# Changing an antibody Fv against a putative Se/S carrier protein

The starting design is an antibody Fv set against a helix and neighboring strands of a putative Se/S carrier protein-like domain-containing protein from Bacteroidota. All structures and binding outcomes here are computed predictions, not measurements.

Target: MEQFNTIVLFGQLADLMEAETICLEKGYRYQIEPVPTWLTAGCGMCLALQNVECPGLEVELRKHAMQYRIESRR

Starting design: VH: QVQLKQSGPGLVQPSQSLSITCTVSGFSLSKYGIHWVRQSPGKGLEWLGVIFLSGIPYYNTPFTSRLSINKDNSKSQVFFKMNSLQSNDTAIYYCARMATLSSGGYDYWGQGTLVTVSA VL: DILLTQSPVILSVSPGERVSFSCRASQSVSNNLHWYQQRTNGSPRLLIKYASNLESGIPSRFSGSGSGTDFTLSINSVESEDIADYYCQQNMNDPPTFGAGTKLELK

Predicted complex (target, then binder):
Amino acid sequence: MEQFNTIVLFGQLADLMEAETICLEKGYRYQIEPVPTWLTAGCGMCLALQNVECPGLEVELRKHAMQYRIESRR
Amino acid sequence: QVQLKQSGPGLVQPSQSLSITCTVSGFSLSKYGIHWVRQSPGKGLEWLGVIFLSGIPYYNTPFTSRLSINKDNSKSQVFFKMNSLQSNDTAIYYCARMATLSSGGYDYWGQGTLVTVSA
Amino acid sequence: DILLTQSPVILSVSPGERVSFSCRASQSVSNNLHWYQQRTNGSPRLLIKYASNLESGIPSRFSGSGSGTDFTLSINSVESEDIADYYCQQNMNDPPTFGAGTKLELK
């Protein structure tokens, strides 16, 4: 069973949608999920992806000066 | 030529459901999210929700219990359904595209669907 | 929700005049503020993105400025085709929100 253990949180819906676009362009597998109940973020949805792809996503997010936070799935 | 064309009924009885189909051309629903916005005399322009590239919807909080947005990428169609309509839901309903790579507002809009909820 | 307050409610002008539209946000939206034109019976039309960036196909007489909480849309010489309602909109925080609009009328 494949799990998306990296949770990426955003303050803005627009930034989450940009991150989704990056994942599609890079071929990263991902899911859009509600922010877990024990976390808070400015956007009520978050991006879940595999741990191995997170560093590549972070490079792209930093190029766009996007604000984000990385969490692990419990 | 980017286009968003809307269809659906204009007159709805109270407590009934509204269904609108937004058919897009000139771009792929796998690359662009579709947002829904309505315009009413009482509340002006009001964001209702979005469907993500993955097909997951996200709704404005007041509408979460009665709004359903789905899509079929192969048909280039987005389906908007809202239940339990009342007179204050009378509005023009729009689908609109946001450019995901630039996030620069809604660059293309459907023609709008006037929905009148009879008394 | 971020409230966008537009002023004035109505602007009455003659062709050739310069006009400005104000939009004030209840909290900072940085530059994530966009302007739309809506003519009678038309859909909104994106004019300005990110406070100051003119959308392709929009005449150069339109301009935008501001950041944070105070934003201005300007038309440096109004033409009769510019008679419309004008709206500001923010994408900084969920949900996206719109101002109530300013109506541009012909004297």

Binder residues are marked HC (heavy chain) or LC (light chain) and numbered sequentially along each chain; unmarked residues are the target's. In CDR-H2, HC Phe52 lies among Leu13, Leu16, Met17, Glu20, Ile32 and Met45, while the adjoining backbone hydrogen-bonds to Glu20. CDR-H3 reaches Glu18, and the light chain meets Gln12 and Cys43.

Each variant modifies the incumbent, the best design so far.

## HC Val50Thr, LC Asp94Leu

HC Val50 touches Met17, and LC Asp94, in CDR-L3, touches Cys43. Applied to the incumbent, these changes are predicted to strongly disfavor binding. No reliable pose emerges, so contacts cannot explain the loss.

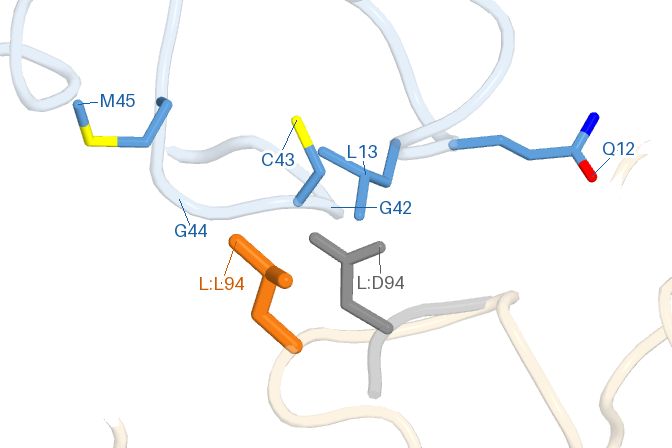
LC Asp94Leu near Leu13 and Cys43, with the old side chain gray, the new orange and target residues blue. The close-ups each come from a single predicted structure, whose polar contacts are dashed; the discussion ignores those that don't recur across predictions.

## HC Thr100Val, HC Ser102His

Both CDR-H3 residues graze Glu18, and HC Thr100 also grazes Thr21. The prediction is improved binding, and both changes are kept. Their contacts stay faint and HC Leu101 loses its backbone hydrogen bond to Glu18, leaving the gain unexplained.

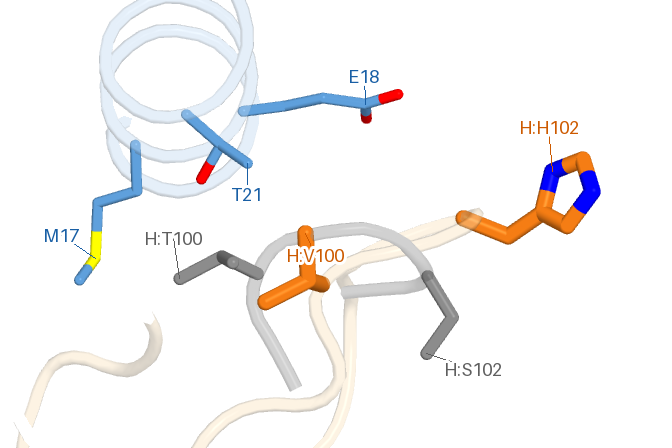
HC Thr100Val and HC Ser102His near Met17, Glu18 and Thr21.

## HC Tyr58Phe, LC Met92Leu

HC Tyr58 touches Leu13 and Met45 and hydrogen-bonds to the Gly44 backbone; LC Met92 brushes Gly11 and Gln12. The pair probably impairs binding. LC Leu92 rests against Gln12, but HC Phe58 loses Gly44, suggesting that the tyrosine hydroxyl matters.

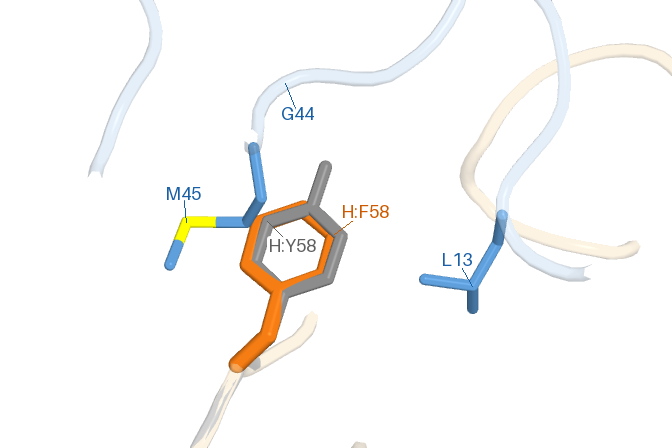
HC Tyr58Phe beside Leu13, Gly44 and Met45.

## HC Ser54Pro, HC Ser103Phe

HC Ser54 touches Tyr30 and hydrogen-bonds to Glu20 through backbone and side chain; HC Ser103 skims Ala14. With these changes, binding is likely to be far poorer. HC Phe103 meets Ala14, while HC Pro54 touches Tyr30 and Ile32 but loses both bonds. Proline's lack of an amide hydrogen is a plausible cause.

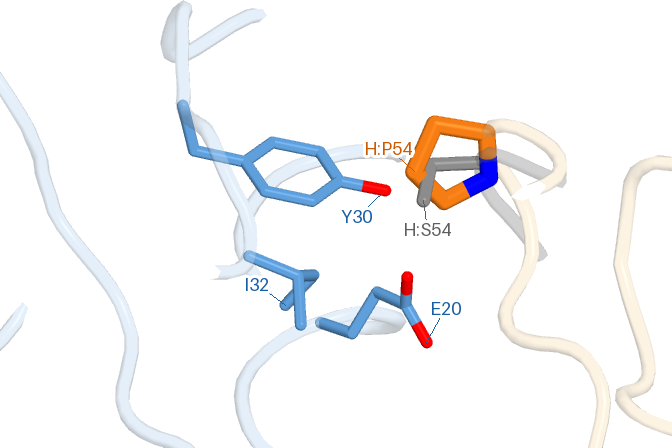
HC Ser54Pro with Glu20, Tyr30 and Ile32.

## HC Ile56Tyr, HC Val100Thr

HC Ile56 rests on Ile32, and HC Val100 grazes Glu18 and Thr21. The modelled complex holds together far less tightly than the incumbent's. HC Tyr56 trades Ile32 for Met45, HC Tyr58 loses packing against Gly44, and HC Thr100 makes only faint contacts. The bulky ring may disturb CDR-H2, though undoing an earlier change could also contribute.

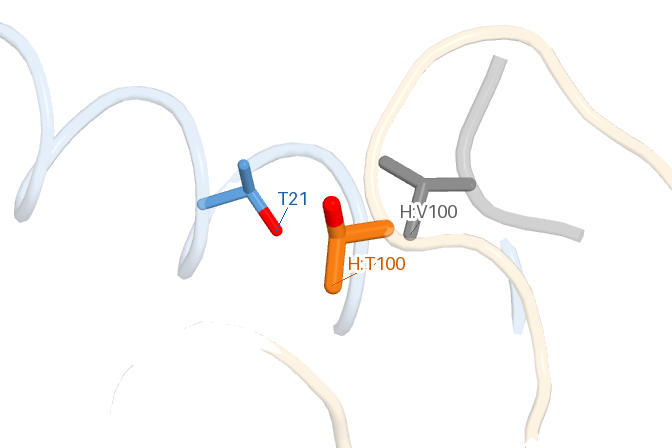
HC Val100Thr beside Thr21.

## HC Leu53Pro, HC Val100Leu

HC Leu53 touches Glu20, Thr21 and Leu24, with a backbone hydrogen bond to Glu20; HC Val100 skims Glu18 and Thr21. This variant is predicted to engage the target far less tightly. HC Leu100 sits much as valine does, but HC Pro53 loses Thr21 and the hydrogen bond, again implicating a missing backbone donor.

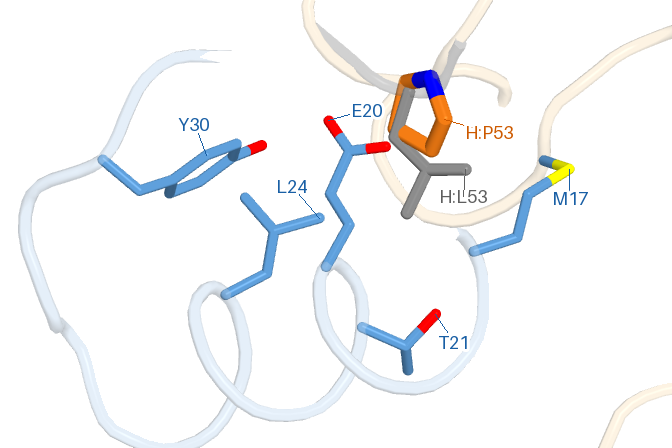
HC Leu53Pro near Glu20, Thr21 and Leu24.

## HC Gly104Lys, LC Met92Gly

HC Gly104, in CDR-H3, has no lasting contact, and LC Met92 brushes Gly11 and Gln12. Applied to the incumbent, the changes favor predicted binding and are carried forward. HC Lys104 touches Ala14 and forms salt bridges with Asp15 and Glu18, while LC Gly92 remains peripheral. Charge pairing probably helps, although other contacts shift too, with LC Asp94 moving its hydrogen bond from Gly44 to Leu13.

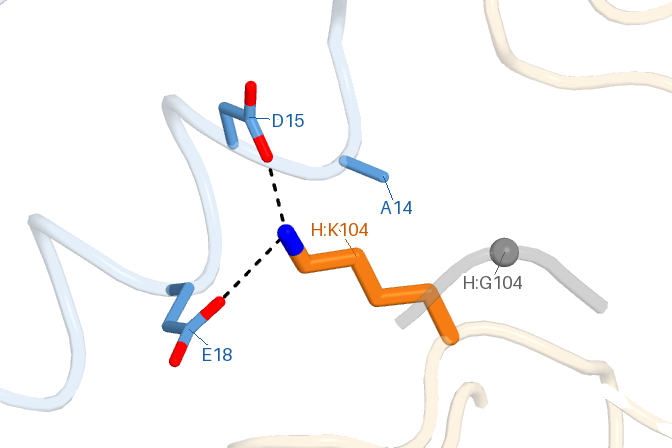
HC Gly104Lys with Ala14, Asp15 and Glu18.

## HC Ser54Asn, HC Ile56Leu, LC Asn91Asp, LC Asp94Gly

HC Ser54 bonds to Glu20, HC Ile56 touches Ile32, LC Asn91 grazes Gln12 and Ala14, and LC Asp94 holds Leu13 and Cys43. The computed result is greatly impaired binding. HC Asn54 meets Ile32, HC Leu56 adds Met45 and LC Asp91 settles against Ala14, but LC Gly94 disengages. Side-chain hydrogen bonds to Leu13, Glu20 and Gly44 disappear, possibly a cumulative cost.

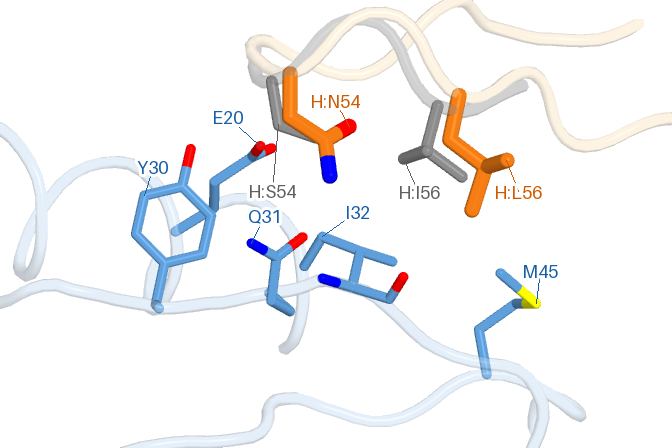
HC Ser54Asn and HC Ile56Leu near Glu20, Ile32 and Met45.

## HC Gly33Lys, HC Lys104Leu

HC Gly33, in CDR-H1, skims Met17, while HC Lys104 pairs with Asp15 and Glu18. These changes probably impair binding. HC Lys33 gains a salt bridge to Glu20 and hydrogen bonds to Met17 and Thr21, but HC Leu104 retains only Ala14, and HC Val50 and HC Phe52 lose Leu13. The new bonds apparently cannot repay those losses.

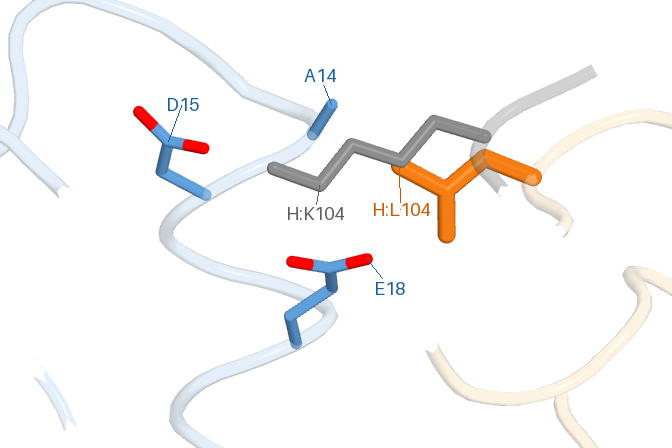
HC Lys104Leu beside Ala14, Asp15 and Glu18.

## HC Leu101Arg, HC Gly105Ala

HC Leu101 lies against Glu18; HC Gly105 has no stable contact. If both changes are made, binding is likely to be better, and this variant becomes the incumbent. HC Arg101 forms salt bridges with Glu18 and Glu25 and hydrogen-bonds to His64, while HC Ala105 stays clear. Matching the acidic surface is the likelier explanation, though neither change is tested alone.

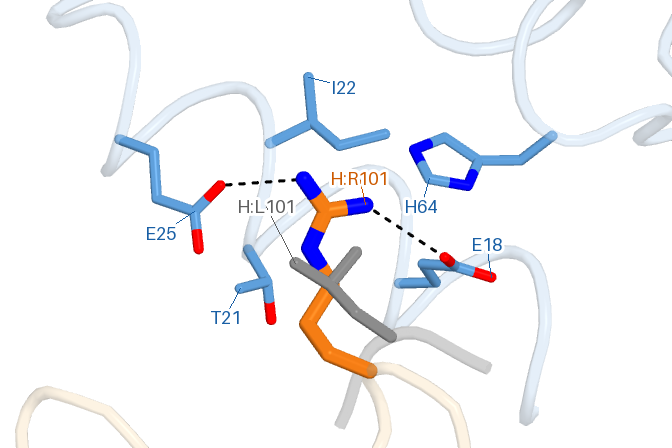
HC Leu101Arg with Glu18, Glu25 and His64.

## HC Ile56Thr, LC Asn91Gln

HC Ile56 touches Ile32, and LC Asn91 grazes Gln12 and Ala14. The modelled complex is about as tight as the incumbent's, so neither change is kept. Both replacements preserve those contacts; threonine, branched like isoleucine, seems sufficient. HC Ser54 loses its side-chain bond to Glu20, which may therefore be dispensable.

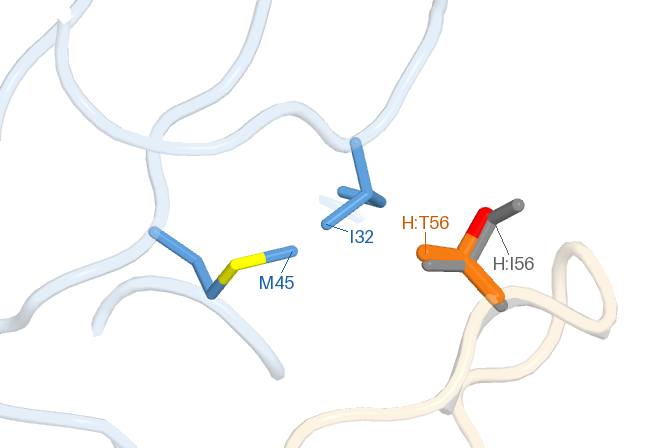
HC Ile56Thr near Ile32 and Met45.

## HC Phe52Ala, HC Ser54Thr

HC Phe52 nestles among Leu13, Leu16, Met17, Glu20 and Ile32; HC Ser54 meets Glu20 and Tyr30. The binder bearing these changes is expected to engage far less tightly. Its placement is too uncertain to assign contacts, but removing the ring plausibly hollows out the interface's hydrophobic center.

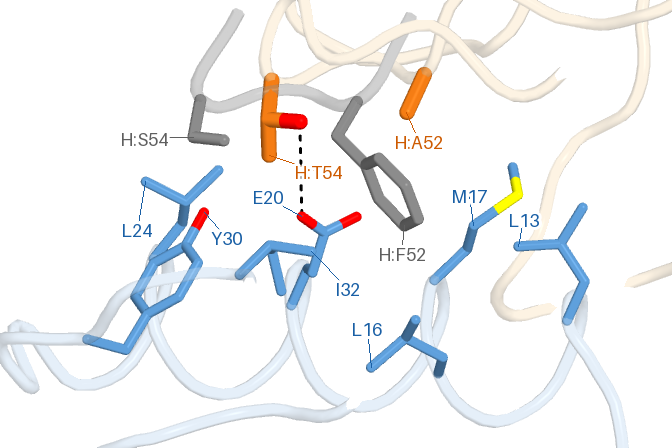
HC Phe52Ala and HC Ser54Thr with Leu13, Met17, Glu20 and Ile32.

## HC Val100Thr, HC Arg101Leu, HC Lys104Gly, LC Gly92Met

HC Val100 now touches Met17 and Glu18, HC Arg101 and HC Lys104 supply salt bridges, and LC Gly92 brushes Gly11 and Gln12. Restoring the starting residues strongly disfavors predicted binding. LC Met92 meets Gln12, but the HC replacements make faint contact at most. Losing the bridges to Asp15, Glu18 and Glu25 is the likely cost.

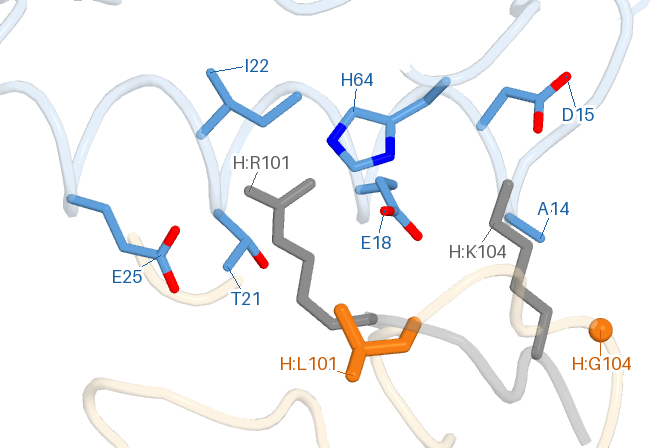
HC Arg101Leu and HC Lys104Gly near Asp15, Glu18 and Glu25.

## HC Ser30Arg, HC Val50Tyr, HC Ser54Lys, HC Arg101Tyr

HC Ser30 skims Leu24, HC Val50 touches Leu13 and Met17, HC Ser54 bonds to Glu20, and HC Arg101 bridges Glu18 and Glu25. The prediction is severely impaired binding. HC Arg30 stays peripheral, HC Tyr50 loses Leu13, and HC Lys54 keeps the backbone bond. HC Tyr101 spreads over Thr21, Ile22 and His64 and hydrogen-bonds to Glu25. Lost charge pairing and crowding at HC position 50 may both contribute.

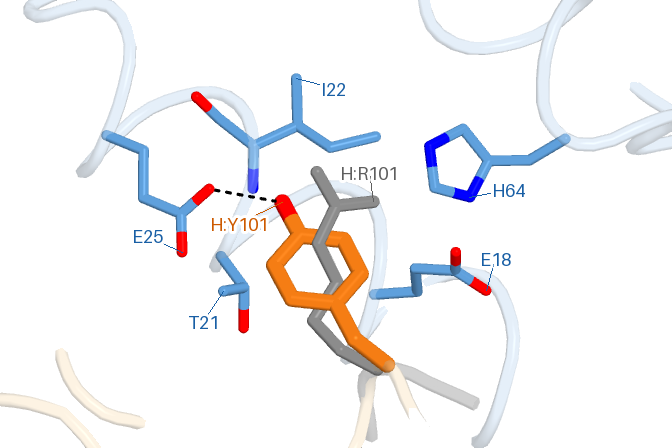
HC Arg101Tyr with Thr21, Ile22, Glu25 and His64.

## HC Leu53Ile, HC Ile56Thr, HC Pro57Ala, HC Ala99Asn

HC Leu53 touches Glu20, Thr21 and Leu24, HC Ile56 meets Ile32, HC Pro57 grazes Met45, and HC Ala99 has no regular partner. Together the changes probably improve binding, and all are kept. HC Ile53 retains the backbone bond to Glu20 but loses Thr21; the other replacements mirror their predecessors. HC Tyr58 regains packing against Gly44, and HC Ser54 loses its side-chain bond. These shifts do not clearly explain the gain.

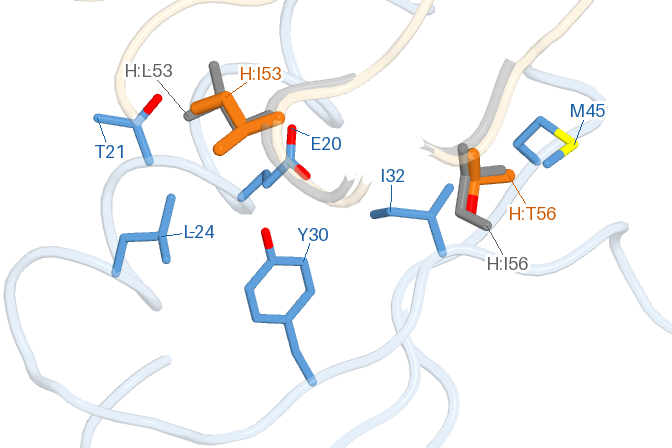
HC Leu53Ile and HC Ile56Thr near Glu20, Leu24 and Ile32.

## HC Ile53Leu, HC Ser54Asp, HC Arg101Leu, LC Glu55Tyr

HC Ile53 and HC Ser54 bond to Glu20, HC Arg101 pairs with Glu18 and Glu25, and LC Glu55, in CDR-L2, has no persistent contact. The modelled complex is far weaker than the incumbent's. Both backbone bonds survive and LC Tyr55 stays clear, but HC Leu53 loses Leu24, HC Asp54 puts negative charge beside Glu20, and HC Leu101 forfeits the salt bridges. Poorer charge matching is a likely cause.

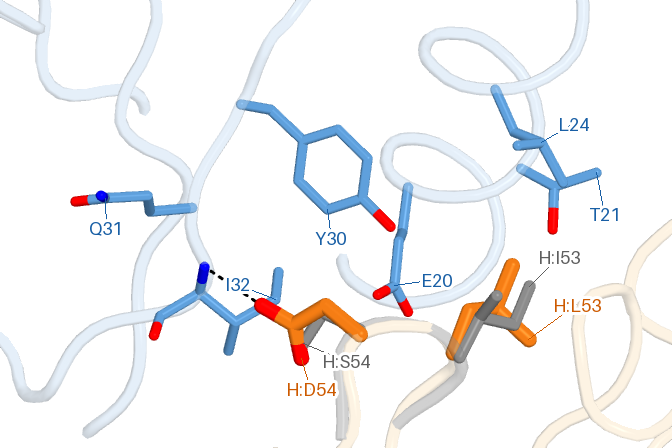
HC Ser54Asp and HC Ile53Leu with Glu20, Leu24, Tyr30 and Ile32.

## What this target wants

The best design carries HC Leu53Ile, Ile56Thr, Pro57Ala, Ala99Asn, Thr100Val, Leu101Arg, Ser102His, Gly104Lys and Gly105Ala, plus LC Met92Gly. It is predicted to bind far better than the start, with a confidently modelled interface.

Final design: VH: QVQLKQSGPGLVQPSQSLSITCTVSGFSLSKYGIHWVRQSPGKGLEWLGVIFISGTAYYNTPFTSRLSINKDNSKSQVFFKMNSLQSNDTAIYYCARMNVRHSKAYDYWGQGTLVTVSA VL: DILLTQSPVILSVSPGERVSFSCRASQSVSNNLHWYQQRTNGSPRLLIKYASNLESGIPSRFSGSGSGTDFTLSINSVESEDIADYYCQQNGNDPPTFGAGTKLELK

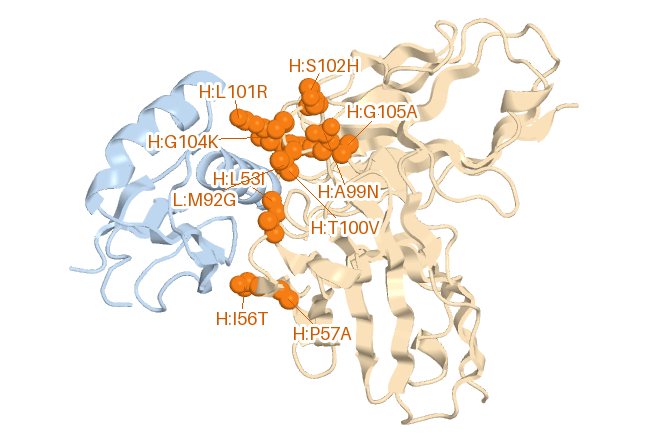
The final complex, target pale blue and binder pale orange, with side chains that differ from the start as orange spheres.

Because changes come in groups, individual preferences remain inferences. The predictions favor a hydrophobic center over Leu13 and Met17, built from aromatic HC Phe52, compact HC Val50 and framework HC Trp47. Around it, they favor backbone donors to Glu20 at HC positions 53 and 54, a beta-branched side chain at HC position 56 against Ile32, and hydrogen bonds to the target backbone from HC Tyr58 and LC Asp94. Facing Asp15, Glu18 and Glu25, they favor long, positive side chains, as in HC Arg101 and HC Lys104.

They argue against removing those charges or the central ring, proline at HC position 53, tyrosine at HC positions 50 or 56, and replacing LC Asp94. Every variant replacing HC Ser54 also fares much worse in prediction, so serine remains the favored neighbor for Glu20.